# Side-chain recognition between a minibinder and a STAS domain

The target was a STAS domain-containing protein from Nitrospirota.

Target sequence: MEETPITSMIPEASILRPLGDLTIFEAAQFHADLLALHQQEGPLHIDLREVTCMDSSCVQLMVAATRSGRVTVQGYSSRIRDKFEQIGFAQFLPTQES

Starting minibinder: MSEKRKIYIILEAFSWLVYQALNKKGIDVELFQEPIEDFLKTGDPKELAEQLKEIAKKYLPKEEFERIMKIVKKAEKEVENQ

The two are predicted to dock like this:
Amino acid sequence: MEETPITSMIPEASILRPLGDLTIFEAAQFHADLLALHQQEGPLHIDLREVTCMDSSCVQLMVAATRSGRVTVQGYSSRIRDKFEQIGFAQFLPTQES
Amino acid sequence: MSEKRKIYIILEAFSWLVYQALNKKGIDVELFQEPIEDFLKTGDPKELAEQLKEIAKKYLPKEEFERIMKIVKKAEKEVENQ
């Protein structure tokens, strides 16, 4: 049994937690972060707890990322849910378990 | 305002109008799959805008497409006046 495998191997890189807005100005960095996230094996997480708004381009990037079937989106506010509803993508936001 | 920033603002206004219009017609997100995958690879907002424009022109009535383009042109002028 390896000395520190489980605790030191918890993959923080499998969790993407953007800070602040995900506007078109953040889209290039968000794109890079999504690519890096998908380099990890196993279940992936996008935690939107610190995201106050998302532009349509970032919504699309996230929807594309969720098509891998490996991504759980969580922590989103009602403002984010309303945005997804406005552009017709609410079905890509799973019900939060709070 | 820089030209890059203006491009990003216009892309967002355009994307919002196109997605909303196509969603009302029940258009599947699959139409955006290839443009989005290209954007994930390149990070190029101009290329994404051109591909969304081609989809909108193909799947929206001409009147609706032209209405969207007029709104986008107005937004572009407002950005220039700031």

Every structure and every verdict on binding in this account came from computation, and none from experiment.

## 1. Q33→W

The mutant Q33→W was a better predicted binder than the starting design. In the binder's second helix, Q33 had hydrogen-bonded to target R67 and rested against it. Tryptophan gave up the hydrogen bond but stayed against R67 and also reached target F92. A broad indole ring suits both an arginine side chain and an aromatic neighbor, which may explain the gain.

Elsewhere, binder E37 formed a salt bridge with target R67 and binder N23 a hydrogen bond to the backbone of target Q86, while binder E12 lost its salt bridge with target K83. This mutant became the current lead.

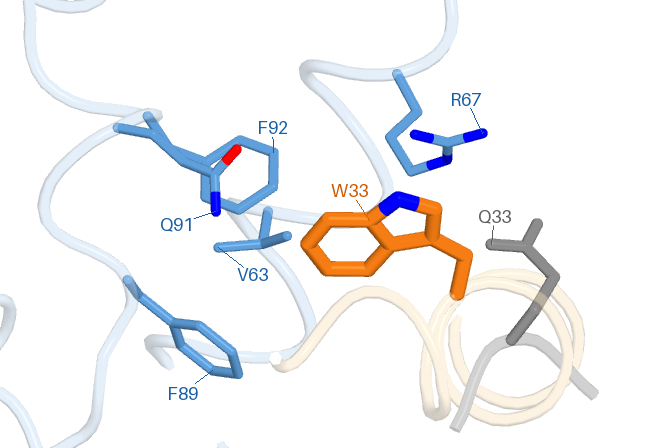
Q33→W near target V63, R67, F89, Q91 and F92, with the old side chain in gray, the new one in orange and target residues in blue. The close-ups each come from a single predicted structure, whose polar contacts are dashed; some don't hold up in repeat predictions, and the text doesn't count them.

## 2. L52→F

L52→F was predicted to diminish binding sharply. L52, in the binder's third helix, had only grazed target Q60, and with phenylalanine there the complex could not be modelled with confidence. So marginal a contact did not explain the result. The larger, stiffer ring may have crowded the binder's own helices. Leucine was kept.

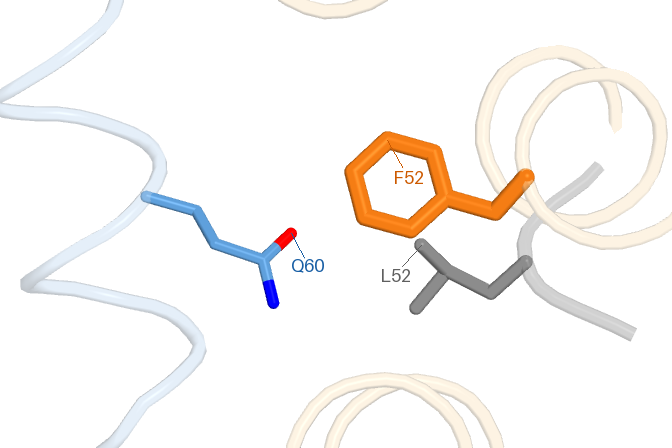
L52→F beside target Q60.

## 3. E12→K

The E12→K mutant was far inferior to the current lead by the score. From the binder's first helix, E12 had lain against target I24, D55 and S56, hydrogen-bonding to the S56 side chain and to the backbone of S56 and S57. Lysine left no reliable binding arrangement.

With target D55 so near, a positive charge might have seemed the natural choice. However, the two serines begin a target helix, where exposed backbone NH groups favor a hydrogen-bond acceptor. Glutamate can fill that role and lysine cannot, which probably mattered more than the neighboring like charge.

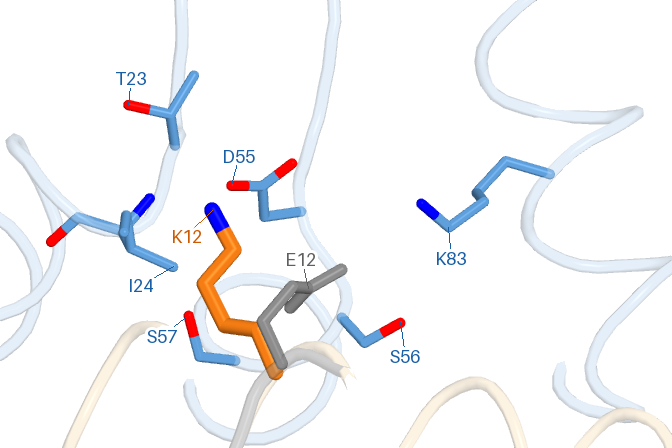
E12→K laid onto the earlier design's pose, with target T23, I24, D55, S56, S57 and K83.

## 4. F39→Y

With F39→Y, the modelled interaction got weaker. F39, in the binder's second helix, had packed against target L61, whereas tyrosine met target I24 instead. Binder E12 regained its salt bridge with target K83 but left I24, and binder L40 lost touch with target L35. The added hydroxyl was probably ill suited to the nonpolar surface at L61, shifting the fit. The current lead was unchanged.

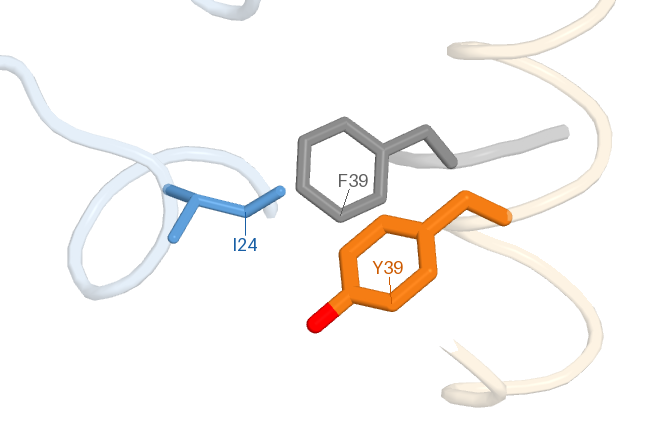
F39→Y near target I24, with the old binder laid onto the new pose.

## 5. E12→P/S15→T

The pair E12→P/S15→T was computed to be highly unfavorable. In the current lead, E12 had bonded to target S56 and S57, and S15, one turn along the same helix, to target Q60. The mutant could not be placed on the target with any certainty.

Proline removes the carboxylate and tends to disrupt a helix, while threonine keeps a hydroxyl but adds a branch near the backbone. Proline was the likelier cause, although the two effects were not separated. Neither substitution was retained.

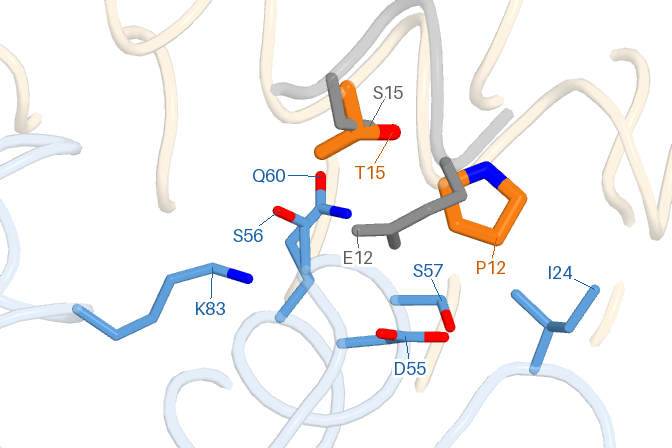
E12→P/S15→T laid onto the earlier design's pose, with target I24, D55, S56, S57, Q60 and K83.

## 6. L40→I

L40→I gave a much poorer predicted binder. In the binder's second helix, L40 had nestled among target L34, L35, A64 and A65, with a backbone hydrogen bond to target H31. No dependable complex emerged with isoleucine. The two residues are isomers, but isoleucine branches closer to the backbone and may have been unable to extend into this hydrophobic patch. The substitution was discarded.

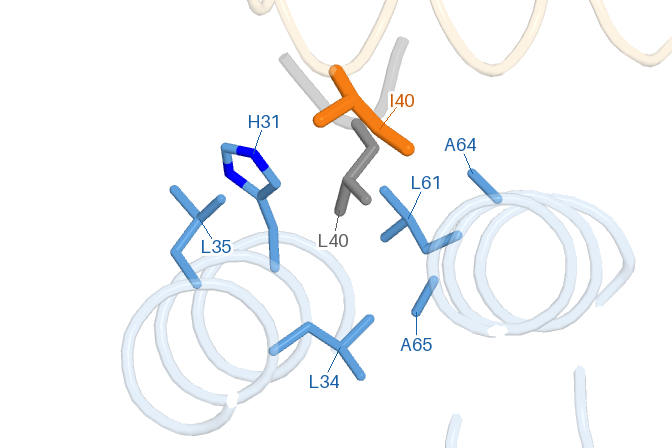
L40→I laid onto the earlier design's pose, with target H31, L34, L35, L61, A64 and A65.

## 7. F32→A

F32→A was predicted to boost binding. Neither phenylalanine nor alanine at this position in the binder's second helix made a persistent contact with the target, so the contacts offered no explanation. Alanine favors helices, and removing the ring may have let the binder settle differently, but this was conjecture. The mutant, now carrying A32 and W33, became the current lead.

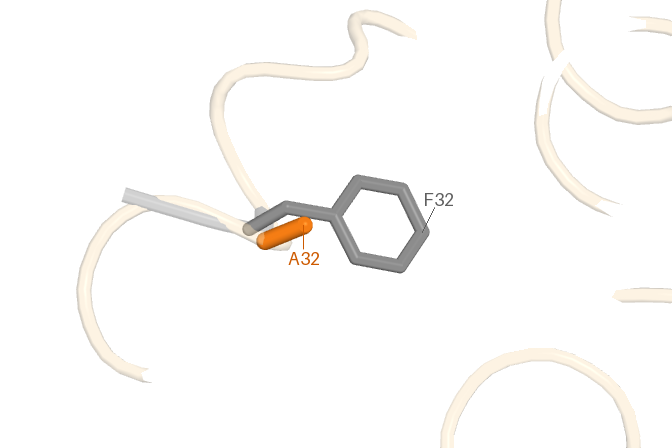
F32→A, with no target residue close enough to be drawn.

## 8. L11→I/L40→F

The double mutant L11→I/L40→F was superior to the current lead by the score. In the binder's first helix, L11 had touched target S57, whereas isoleucine lay against the nonpolar target I24. At position 40, phenylalanine kept leucine's backbone hydrogen bond to target H31 and its packing on L34, A64 and A65, and spread onto target H31, L35 and L61.

Binder Y8 and I9 gained contact with target F25, and binder W16 with target D55, while the hydrogen bond from binder S15 to target Q60 disappeared. Fuller coverage of the hydrophobic patch was a plausible reason for the gain, but this mutant alone could not divide the credit. Both substitutions entered the current lead.

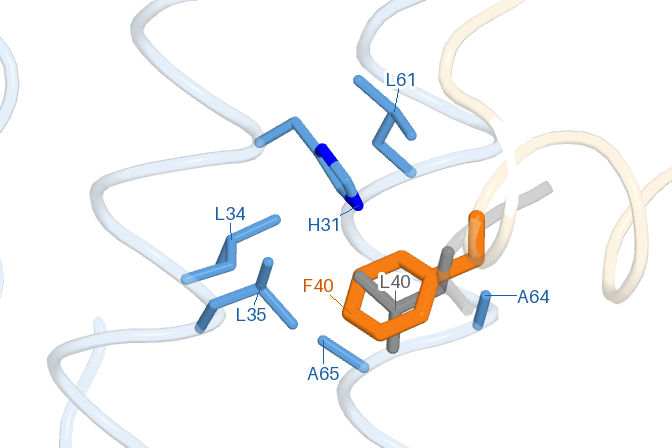
The L40→F substitution among target H31, L34, L35, L61, A64 and A65.

## 9. Q20→R

Q20→R left predicted binding essentially unchanged. Glutamine and arginine alike only brushed target Q86 and I87 from the binder's first helix, and the new charge found no salt-bridge partner on the target. Binder W16 lost contact with target D55 and S56 at no evident cost. Position 20 appeared to lie at the rim, where either long polar side chain would do, and Q20 was kept.

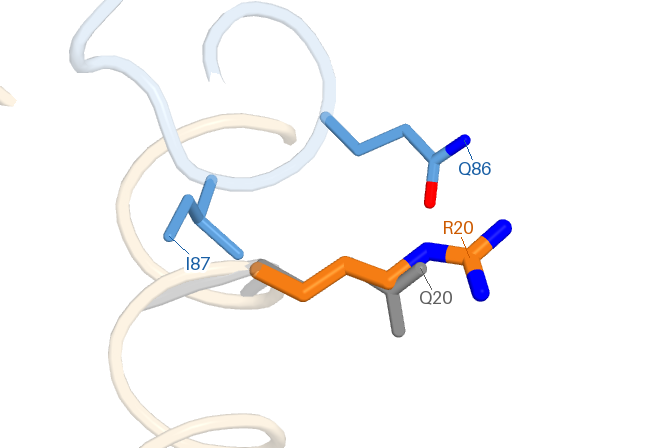
Q20→R beside target Q86 and I87.

## 10. F40→T

The modelled interaction became much weaker with F40→T. The ring had spanned target H31, L34, L35, L61, A64 and A65, but threonine scarcely reached H31 and L61, and the backbone hydrogen bond to H31 was gone. Binder W16 also drew away from target D55 and S56. Short, polar and branched near the backbone, threonine presumably left the hydrophobic patch uncovered. The current lead retained F40.

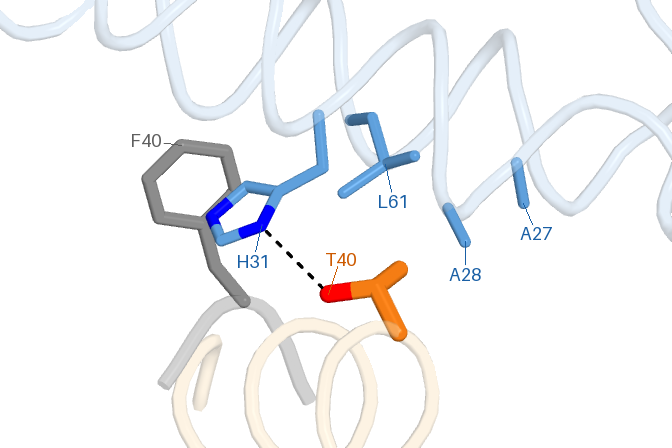
F40→T with target A27, A28, H31 and L61, the old binder laid onto the new pose.

## 11. I36→L

I36→L was computed to be strongly unfavorable. In the binder's second helix, I36 had fitted against target Q60, A64 and F89. Leucine kept Q60 and A64 but missed F89. Nearby, binder F39 lost target S57 and binder F40 lost target A64, while binder W16 left target D55.

Moving the branch point apparently unsettled the packing of neighboring residues as well. Position 36 thus favored isoleucine over leucine, the reverse of position 40, which suggested that shape mattered as much as hydrophobicity. I36 stayed.

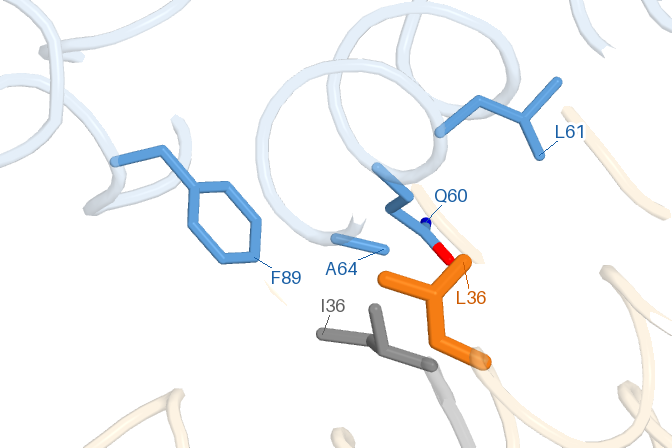
I36→L among target Q60, L61, A64 and F89.

## 12. F40→L

Restoring leucine through F40→L produced a far poorer predicted binder. In place of the ring's broad coverage, leucine touched target A27, H31 and L61, losing L34, L35, A64, A65 and the backbone hydrogen bond to H31. Binder F39 also parted from target S57.

Because I11 was still present, this mutant isolated position 40 and showed that the current lead depended on phenylalanine there, probably for its size and flat shape. Whether I11 added anything remained unknown. The reversal was not adopted.

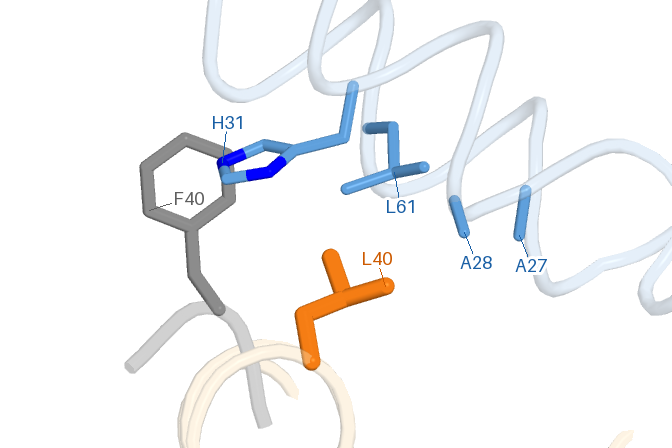
F40→L with target A27, A28, H31 and L61, the old binder laid onto the new pose.

## 13. E12→R/E37→Y

E12→R/E37→Y was predicted to diminish binding greatly. Binder E12 had been hydrogen-bonding to both the side chains and the backbone of target S56 and S57, whereas E37, in the second helix, no longer had a lasting target partner. The mutant yielded no trustworthy model of the complex. Earlier results at position 12 cast suspicion on the arginine, but a contribution from the tyrosine could not be excluded. Both were set aside.

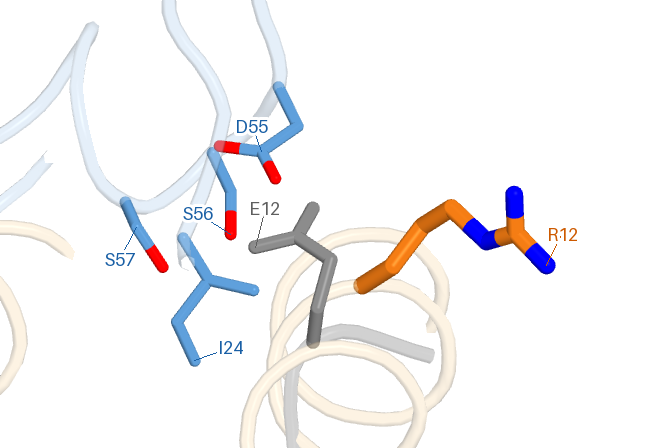
The E12→R substitution laid onto the earlier design's pose, with target I24, D55, S56 and S57.

## 14. F39→H

By the score, F39→H was markedly inferior to the current lead. F39 had rested on target S57 and L61, while histidine held no stable contact with the target. Binder W33 moved from target R67 to Q60, and binder W16 lost target D55 and S56. Tyrosine and histidine both brought polarity to this ring and both lost L61, suggesting that the site preferred a purely nonpolar aromatic group. F39 was retained.

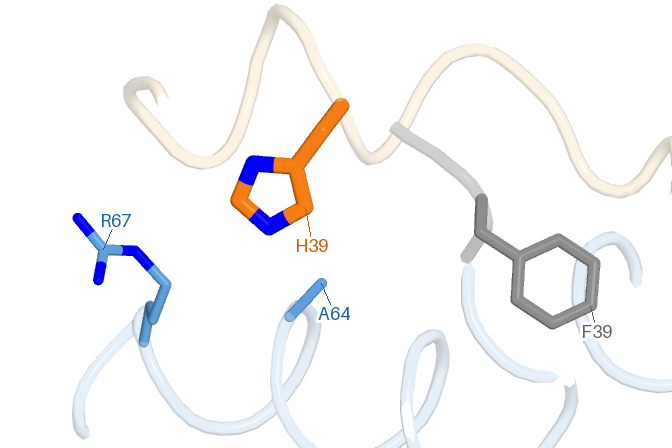
F39→H with target A64 and R67, the old binder laid onto the new pose.

## 15. E12→R

On its own, E12→R made a much poorer predicted binder. Glutamate's hydrogen bonds to target S56 and S57 gave way to a complex too uncertain to interpret. Arginine was therefore sufficient for a large loss without Y37. Like lysine and proline, it lacks a side-chain acceptor, consistent with a need for one at the start of this target helix. The current lead kept E12.

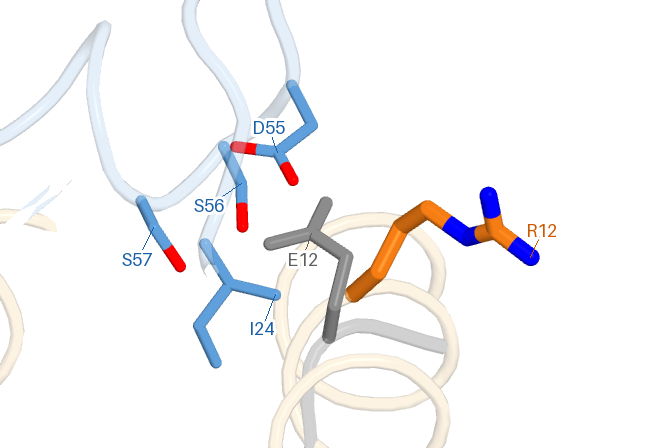
E12→R laid onto the earlier design's pose, with target I24, D55, S56 and S57.

## 16. L52→A

L52→A weakened the modelled interaction. Leucine's faint contact with target Q60 vanished, and the binder's second helix rearranged its contacts: I36 lost target Q60 and F89, W33 picked them up, and F39 left target S57. Since both a larger and a smaller residue fared worse, L52 may have acted mainly as an internal support for the interface. It remained in place.

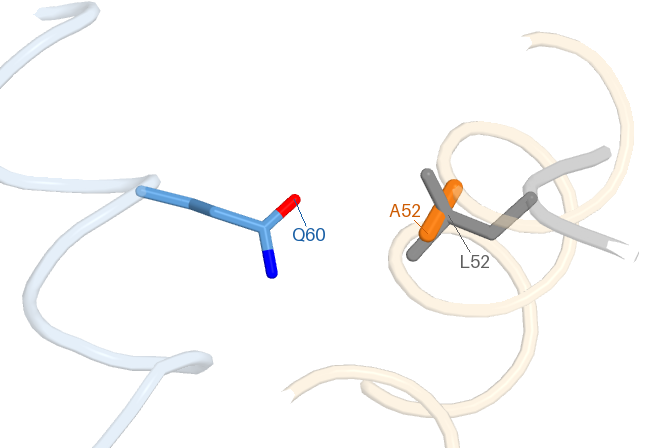
L52→A beside target Q60.

## What the predictions favor

The best design came from mutant 8 and carried L11→I/F32→A/Q33→W/L40→F. It was a far better predicted binder than the starting design, and its interface was modelled with confidence.

Final minibinder: MSEKRKIYIIIEAFSWLVYQALNKKGIDVELAWEPIEDFFKTGDPKELAEQLKEIAKKYLPKEEFERIMKIVKKAEKEVENQ

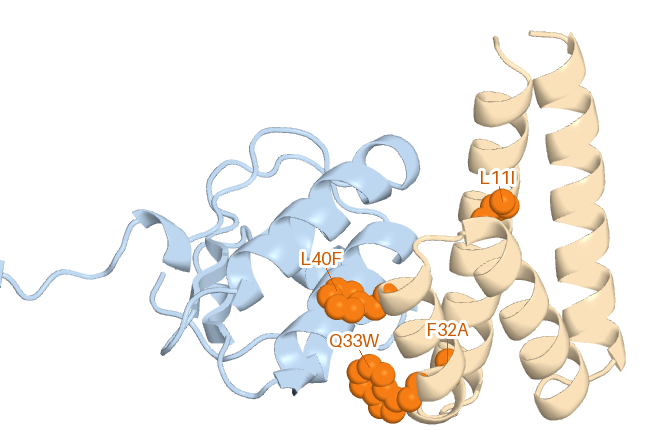
The whole final complex, with the target in pale blue, the binder in pale orange and the side chains that differ from the start as orange spheres.

On the binder's first helix, the predictions favored glutamate at position 12 to accept hydrogen bonds from target S56 and S57, despite the nearby D55. Binder R5, Y8, I9 and I11 covered target I24 and F25, while W16, Y19 and N23 lay around target I87, although none of these was tested alone.

On the second helix, they favored closely fitted nonpolar side chains: tryptophan at 33 against target V63, A64 and R67, isoleucine at 36 reaching target F89, phenylalanine at 39 on target L61, and phenylalanine at 40 across the patch formed by target H31, L34, L35, L61, A64 and A65. Alanine at 32 and leucine at 52 were preferred despite little or no target contact, and position 20 tolerated glutamine or arginine.

The changes to avoid, by these predictions, were a positive charge or probably proline at 12, leucine at 36, a polar ring at 39, a smaller or β-branched residue at 40, and a marked change of size at 52.